Nanobody designs against elongation factor 1-beta

The starting design was a nanobody modelled with its CDR2 and CDR3 loops lying across the strands of elongation factor 1-beta from a Thermoproteota archaeon.

Target: MGSVLMEIRVLLEVETDHEKVLESIRDSLSVSNAELLDFNKVPIAFGIEALNLLIRAPEEEEITTKVLDGIKNVEGVSSVEIGRTSRM

Starting design: QVQLVESGGGSVQAGGSLRLSCAASGNISNRYIIGWFRQAPGKEREGVAALLPKYDAAYYADSVKGRFTVSLDNAKNTVYLQMNSLKPEDTALYYCAAVRLGGGPPLLDPESYDYWGQGTQVTVSA

Computed backbone of the complex, before any changes:
Amino acid sequence: MGSVLMEIRVLLEVETDHEKVLESIRDSLSVSNAELLDFNKVPIAFGIEALNLLIRAPEEEEITTKVLDGIKNVEGVSSVEIGRTSRM
Amino acid sequence: QVQLVESGGGSVQAGGSLRLSCAASGNISNRYIIGWFRQAPGKEREGVAALLPKYDAAYYADSVKGRFTVSLDNAKNTVYLQMNSLKPEDTALYYCAAVRLGGGPPLLDPESYDYWGQGTQVTVSA
């Protein structure tokens, strides 16, 4: 029984309500039995923001792909990039 | 709001072990992320490990995974870094740091952390 921590960077479409995106991300994560542990919002350029996410997910085959694909499908997300991962 | 004091540094031969302590003045268990960082001479400060006590979760740099373990003693409000199989490249000044949940990621980035200890020296000889 194990878990993996993933840091994921999400770029938001211009003038996107990040709180609504976060709600949708949490819903997507629950489908994979994953959990948003923490986040940080960072301005990138005028009108463009990023969310740095810390996610805990079960250590399962293709879990990283499933999580990334779920987040990519959220309205208001322009891109998703995986950062560091760590088994627990 | 949180004061951090490291201890436990010293000199060891390669292959040896040390345990560092980070004593905190405030309650850290449910509201903070605790990070361990190190800085070798002439290098930038780099993240080693992070602990999220609320979630009983730990995060490690690739260079130390499997060798280092971070833990919390709630009763003593103290975080430990157990360092095993030490190598000369682990020689550095080691710091603990803290940040409130909500400002943490990236967890191994020094800029994510608000509170810092003074550091404790670890020297690993060949």
């Amino acid at each position: 029984m194990g878990s993996v921590l993933m840091e994921i960077r999400v770029l938001l479409e211009v003038e996107t309500d990040h709180e609504k995106v976060l709600e949708s991300i949490r819903d997507s994560l629950s489908v994979s039995n994953a959990e948003l542990l923490d986040f940080n919002k960072v301005p990138i350029a005028f009108g463009i923001e990023a969310l740095n996410l810390l996610i805990r997910a079960p250590e399962e085959e293709e879990i990283t792909t499933k999580v990334l694909d779920g987040i990519k499908n959220v309205e208001g997300v322009s891109s998703v990039e995986i950062g560091r991962t760590s088994r627990m | 709001q949180v004061q951090l004091v490291e201890s436990g540094g010293g000199s060891v031969q390669a292959g040896g072990s040390l345990r560092l302590s980070c004593a905190a003045s405030g309650n850290i268990s449910n509201r903070y992320i605790i990070g361990w960082f190190r800085q070798a001479p002439g290098k930038e400060r780099e993240g080693v490990a992070a602990l999220l006590p609320k979630y009983d979760a730990a995060y490690y740099a690739d260079s130390v995974k499997g060798r280092f373990t971070v833990s919390l003693d709630n009763a003593k409000n103290t975080v430990y870094l157990q360092m095993n199989s030490l190598k000369p490249e682990d020689t550095a000044l080691y710091y603990c740091a803290a940040v409130r949940l909500g400002g943490g990621p990236p967890l191994l980035d020094p800029e994510s952390y608000d509170y810092w200890g003074q550091g404790t020296q670890v020297t690993v000889s060949a």

Numbering runs sequentially along each chain rather than by an antibody scheme. In CDR2, Leu52 rested on target Leu54, Tyr55 met target Leu37 and Arg56, and Tyr59 covered target Leu5, Glu7, Arg84 and Ser86. In CDR3, Pro105 lay against target Asp38, Phe39, Asn52 and Leu54, while neighboring backbone hydrogen-bonded to target Asp38 and Glu7. All structures and outcomes here were computed, and none was confirmed by experiment.

Each variant was made from, and compared with, the working design, meaning the best so far. Swaps always name binder residues.

1. L101P, G102P and P106G in CDR3 together gave a much poorer predicted binder. No reliable pose emerged. Gly102 had made a backbone hydrogen bond to target Asp38, and proline has no amide hydrogen to donate, though any of these swaps could have reshaped the loop.

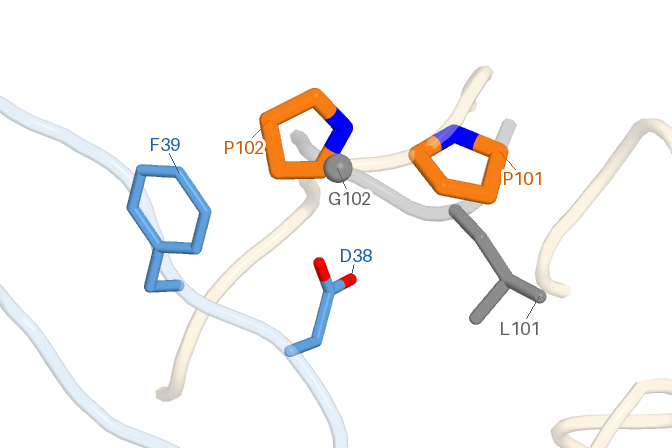
G102P and L101P near target Asp38 and Phe39, with old side chains gray, new ones orange and target residues blue. Each close-up shows one of several predicted models, with close polar atoms joined by dashes; the text follows the consensus of the predictions, so the two can differ.

2. L108D was predicted to impair binding severely. Leu108 had rested against target Arg84. Although aspartate could in principle pair with arginine, the complex could not be modelled confidently, suggesting that leucine's nonpolar bulk mattered more.

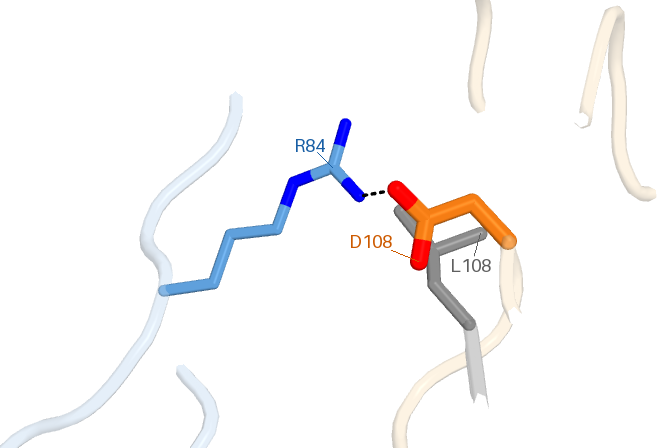
L108D beside target Arg84.

3. With P106H and L107Y, the variant was a poorer predicted binder. Pro106 had only grazed the target, whereas Leu107 had touched target Leu54 and hydrogen-bonded through its backbone to Glu7. The new placement was uncertain, and neither swap could be singled out.

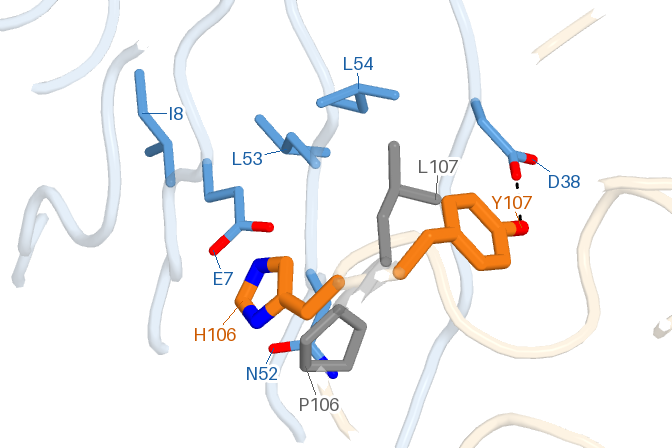
L107Y and P106H near target Glu7, Asn52 and Leu54.

4. The CDR2 swaps L52D and Y59G were predicted to impair binding greatly. One put a charge where leucine had met target Leu54, and the other removed the ring covering target Leu5, Glu7, Arg84 and Ser86. Either could explain the lack of a credible pose.

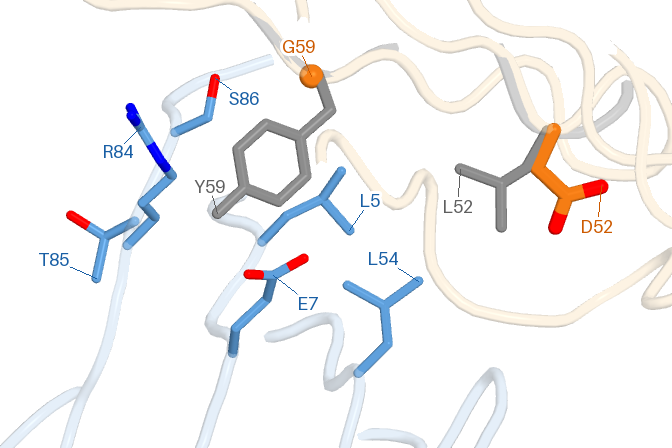
Y59G and L52D laid onto the earlier pose, near target Leu5, Glu7, Leu54 and Arg84.

5. P106L alone made a poorer predicted binder, with no dependable pose. Since Pro106 had merely brushed target Glu7 and Asn52, its value probably lay in the ring's restraint on the loop backbone.

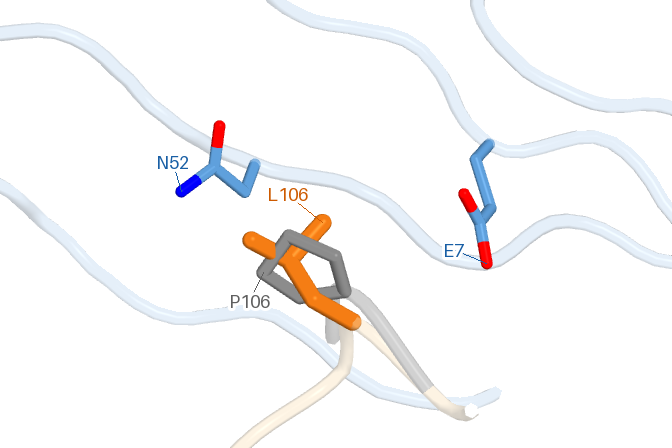
P106L near target Glu7 and Asn52.

6. Combining G104L, P105N and P106R was predicted to impair binding heavily. The swaps replaced a glycine hydrogen-bonded to target Asp38, made the central packing residue polar and removed the neighboring proline. Without a trustworthy structure, their effects could not be separated.

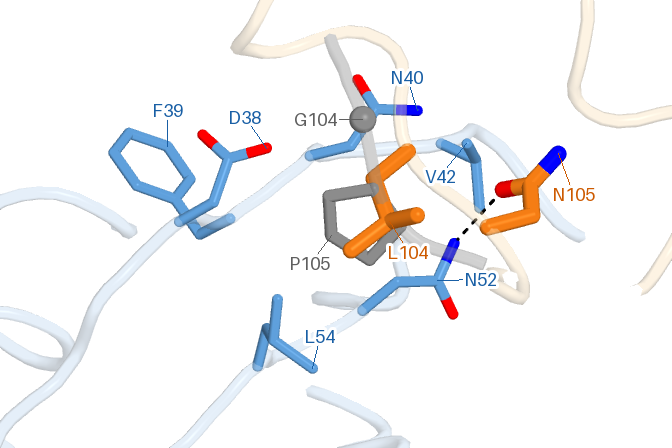
P105N and G104L near target Asp38, Phe39, Asn52 and Leu54.

7. Y59L produced a better predicted binder and became the working design. Leucine kept the packing on target Leu5, Glu7, Arg84 and Ser86 while giving up tyrosine's hydrogen bonds to Glu7 and the Arg84 backbone. Binder Ala57 reached target Leu5, and binder Lys65 and Gly103 gained hydrogen bonds to target Thr85 and Asp38, respectively. The smaller side chain may have let the nanobody settle closer.

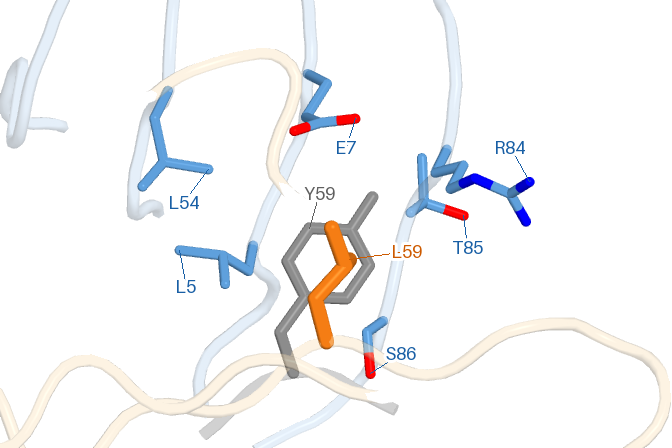
Y59L among target Leu5, Glu7, Arg84 and Ser86.

8. L59V with P105I was predicted to improve binding, and both were carried forward. Val59 touched only target Ser86, and several other contacts around CDR2 disappeared. Ile105 packed against target Asp38, Phe39, Asn52, Leu53 and Leu54, kept a backbone hydrogen bond that Pro105 had by then formed to target Asn40, and added another to Asn52. Unlike proline, isoleucine has a free backbone NH, a plausible source of the gain, though neither swap was tested alone.

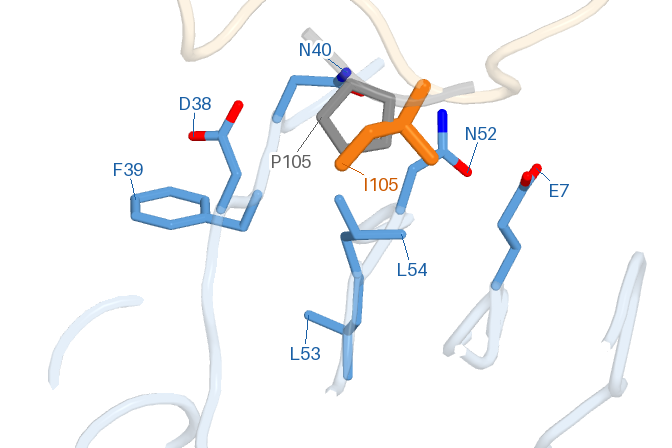
P105I against target Phe39, Asn40, Asn52 and Leu54.

9. Y55V left a far poorer predicted binder. Valine retained contact with target Leu37 and the backbone hydrogen bond to Arg56, but lost tyrosine's packing on Arg56 and its side-chain hydrogen bond to the Leu37 backbone. A short hydrocarbon cannot supply that bond.

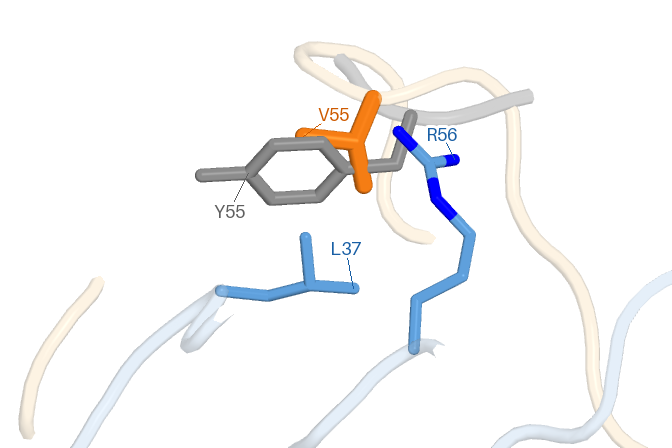
Y55V beside target Leu37 and Arg56.

10. Y55H left predicted binding about unchanged and was not adopted here. Histidine, like valine, lost the packing on target Arg56, yet its ring preserved the hydrogen bond to the Leu37 backbone. That bond therefore seemed the more important feature. Binder Leu52 also regained contact with target Leu54.

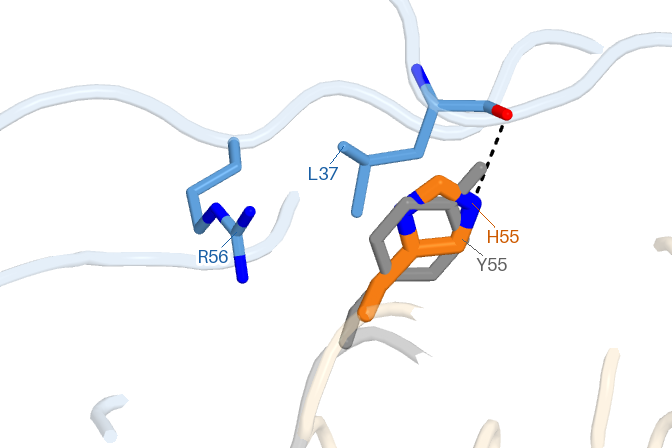
Y55H beside target Leu37 and Arg56.

11. D114A made no appreciable difference to predicted binding and was not kept. Neither side chain at this CDR3 position touched the target consistently, so removing the charge apparently mattered little.

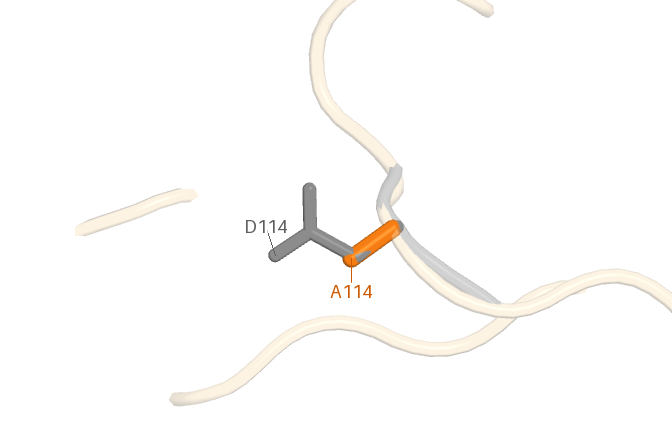
D114A, with no target residue close enough to draw.

12. P106I was predicted to impair binding sharply. Isoleucine itself only skimmed target Glu7, but neighboring Ile105 lost its backbone hydrogen bonds to target Asn40 and Asn52, and Leu107 stopped packing against Glu7. This supported the idea that Pro106 held its neighbors in position.

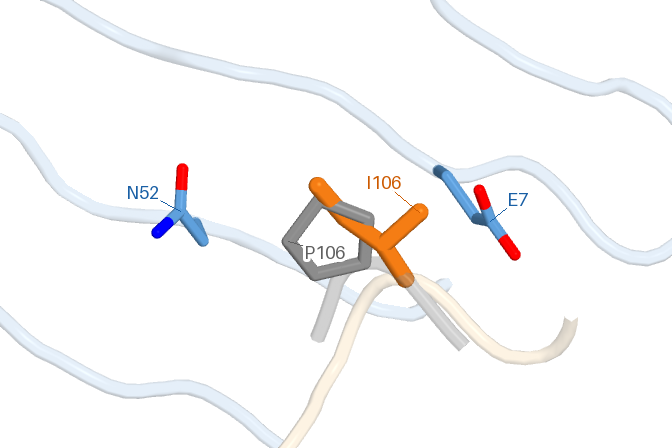
P106I near target Glu7 and Asn52.

13. The variant carrying V59D and P106A was a poorer predicted binder. Asp59 formed a salt bridge with target Arg84 and a hydrogen bond to Ser86, but sat near the like charge of Glu7. Ile105 again lost its backbone hydrogen bonds. Repulsion, loss of the proline or both may have outweighed the new interactions.

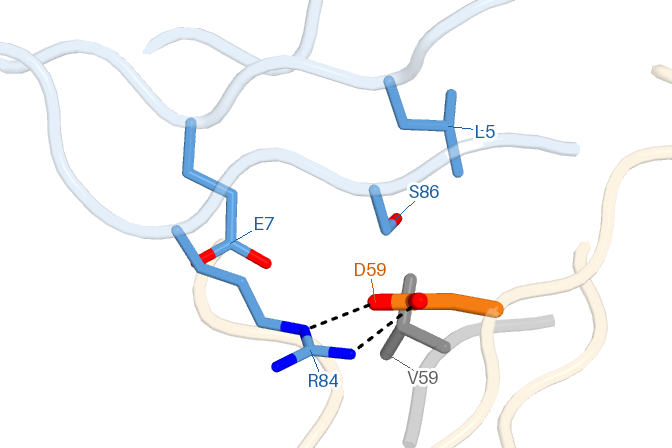
V59D among target Leu5, Glu7, Arg84 and Ser86.

14. L52P was predicted to impair binding substantially. Leu52 had been only lightly touching target Leu5 and Leu54. Proline packed against Leu5, but the nanobody adopted a different pose, perhaps because the ring distorted CDR2.

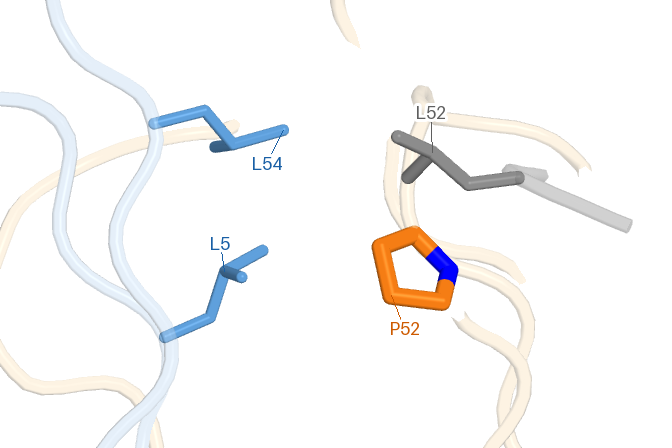
L52P near target Leu5 and Leu54.

15. Pairing L101I with L107D yielded a much poorer predicted binder, which could not be placed with confidence. Leu101 had rested on target Asp38, and Leu107 on target Glu7 and Leu54. An aspartate between an acid and a hydrophobic side chain was the likelier problem, although L101I may have contributed.

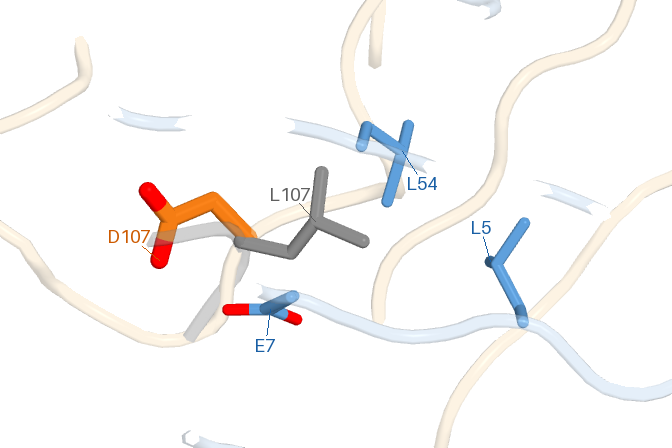
L107D laid onto the earlier pose, near target Leu5, Glu7 and Leu54.

16. G104P was predicted to impair binding by a wide margin. Both residues made only glancing contact with target Asn40. Next door, Ile105 gained contact with target Glu7 but lost Leu53 and its backbone hydrogen bonds to Asn40 and Asn52. The loop probably needed a conformation that glycine allowed and proline did not.

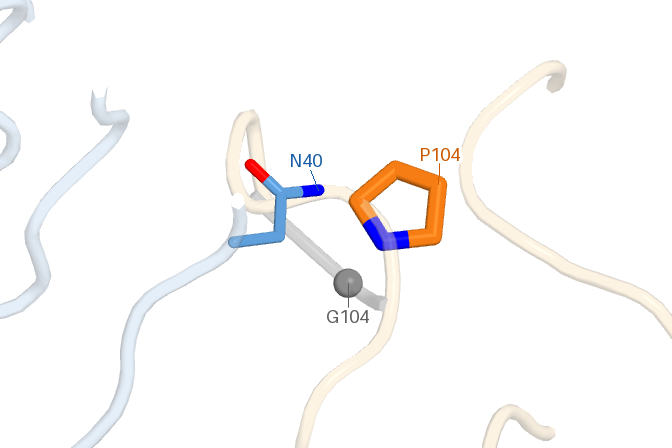
G104P near target Asn40.

17. L52V and L107T together made a poorer predicted binder. Val52 scarcely reached target Leu54. Thr107 added a side-chain hydrogen bond to target Glu7 but no longer packed on Leu54, while binder Val59 shifted from target Ser86 to Arg84. The polar gain apparently did not offset thinner coverage of Leu54.

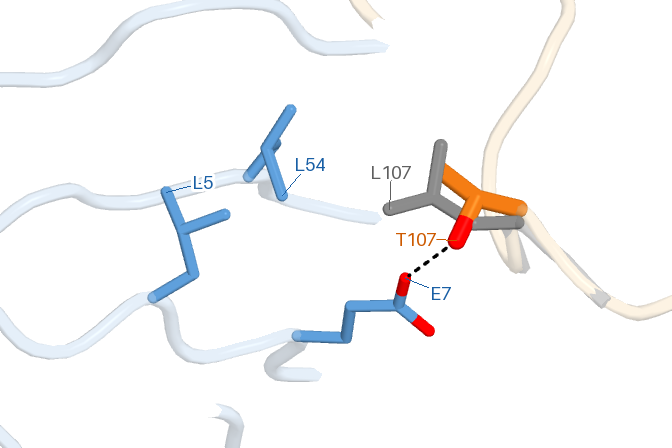
L107T near target Leu5, Glu7 and Leu54.

18. Y55H, G103R and S112N together were predicted to improve binding, and all were kept. His55 maintained the hydrogen bond to the target Leu37 backbone, Arg103 just brushed target Asn40, and Asn112 made no lasting contact. Binder Leu52 recovered its packing on target Leu54, while Leu107 lost its packing on Glu7. Y55H alone had been neutral, and the contacts did not explain the gain.

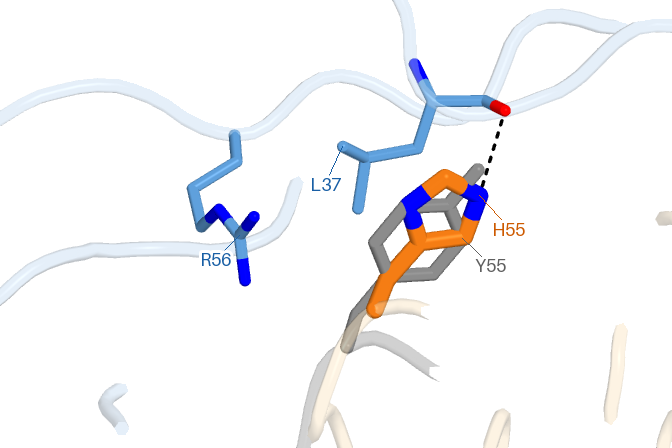
Y55H beside target Leu37 and Arg56.

Variant 18 was the best overall, a far better predicted binder than the start, with a confidently modelled interface. It carried Y55H, Y59V, G103R, P105I and S112N.

Final design: QVQLVESGGGSVQAGGSLRLSCAASGNISNRYIIGWFRQAPGKEREGVAALLPKHDAAVYADSVKGRFTVSLDNAKNTVYLQMNSLKPEDTALYYCAAVRLGRGIPLLDPENYDYWGQGTQVTVSA

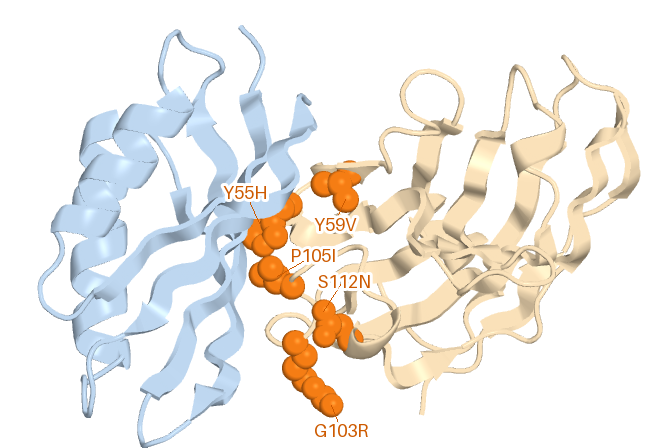
The whole final complex, with the target pale blue, the binder pale orange and side chains that differ from the start as orange spheres.

The predictions favored a CDR3 that combined hydrophobic packing with backbone hydrogen bonds to the target's strands. Binder Ile105 sat at the center, covering target Phe39 and Leu54 and bonding to Asn40 and Asn52. Gly104 and Pro106 appeared to set up that geometry despite touching little themselves. Leucine was favored at binder 107, against target Leu54, and at 108, against target Arg84.

In CDR2, the predictions favored leucine at binder 52, a ring able to hydrogen-bond to the target Leu37 backbone at 55, and a modest aliphatic side chain at 59. They argued against introducing proline at 52 or 104, replacing it at 106, or using valine at 55. Every variant placing aspartate at 52, 59, 107 or 108 was also a poorer predicted binder, even beside target Arg84, although only the swap at 108 was tested alone.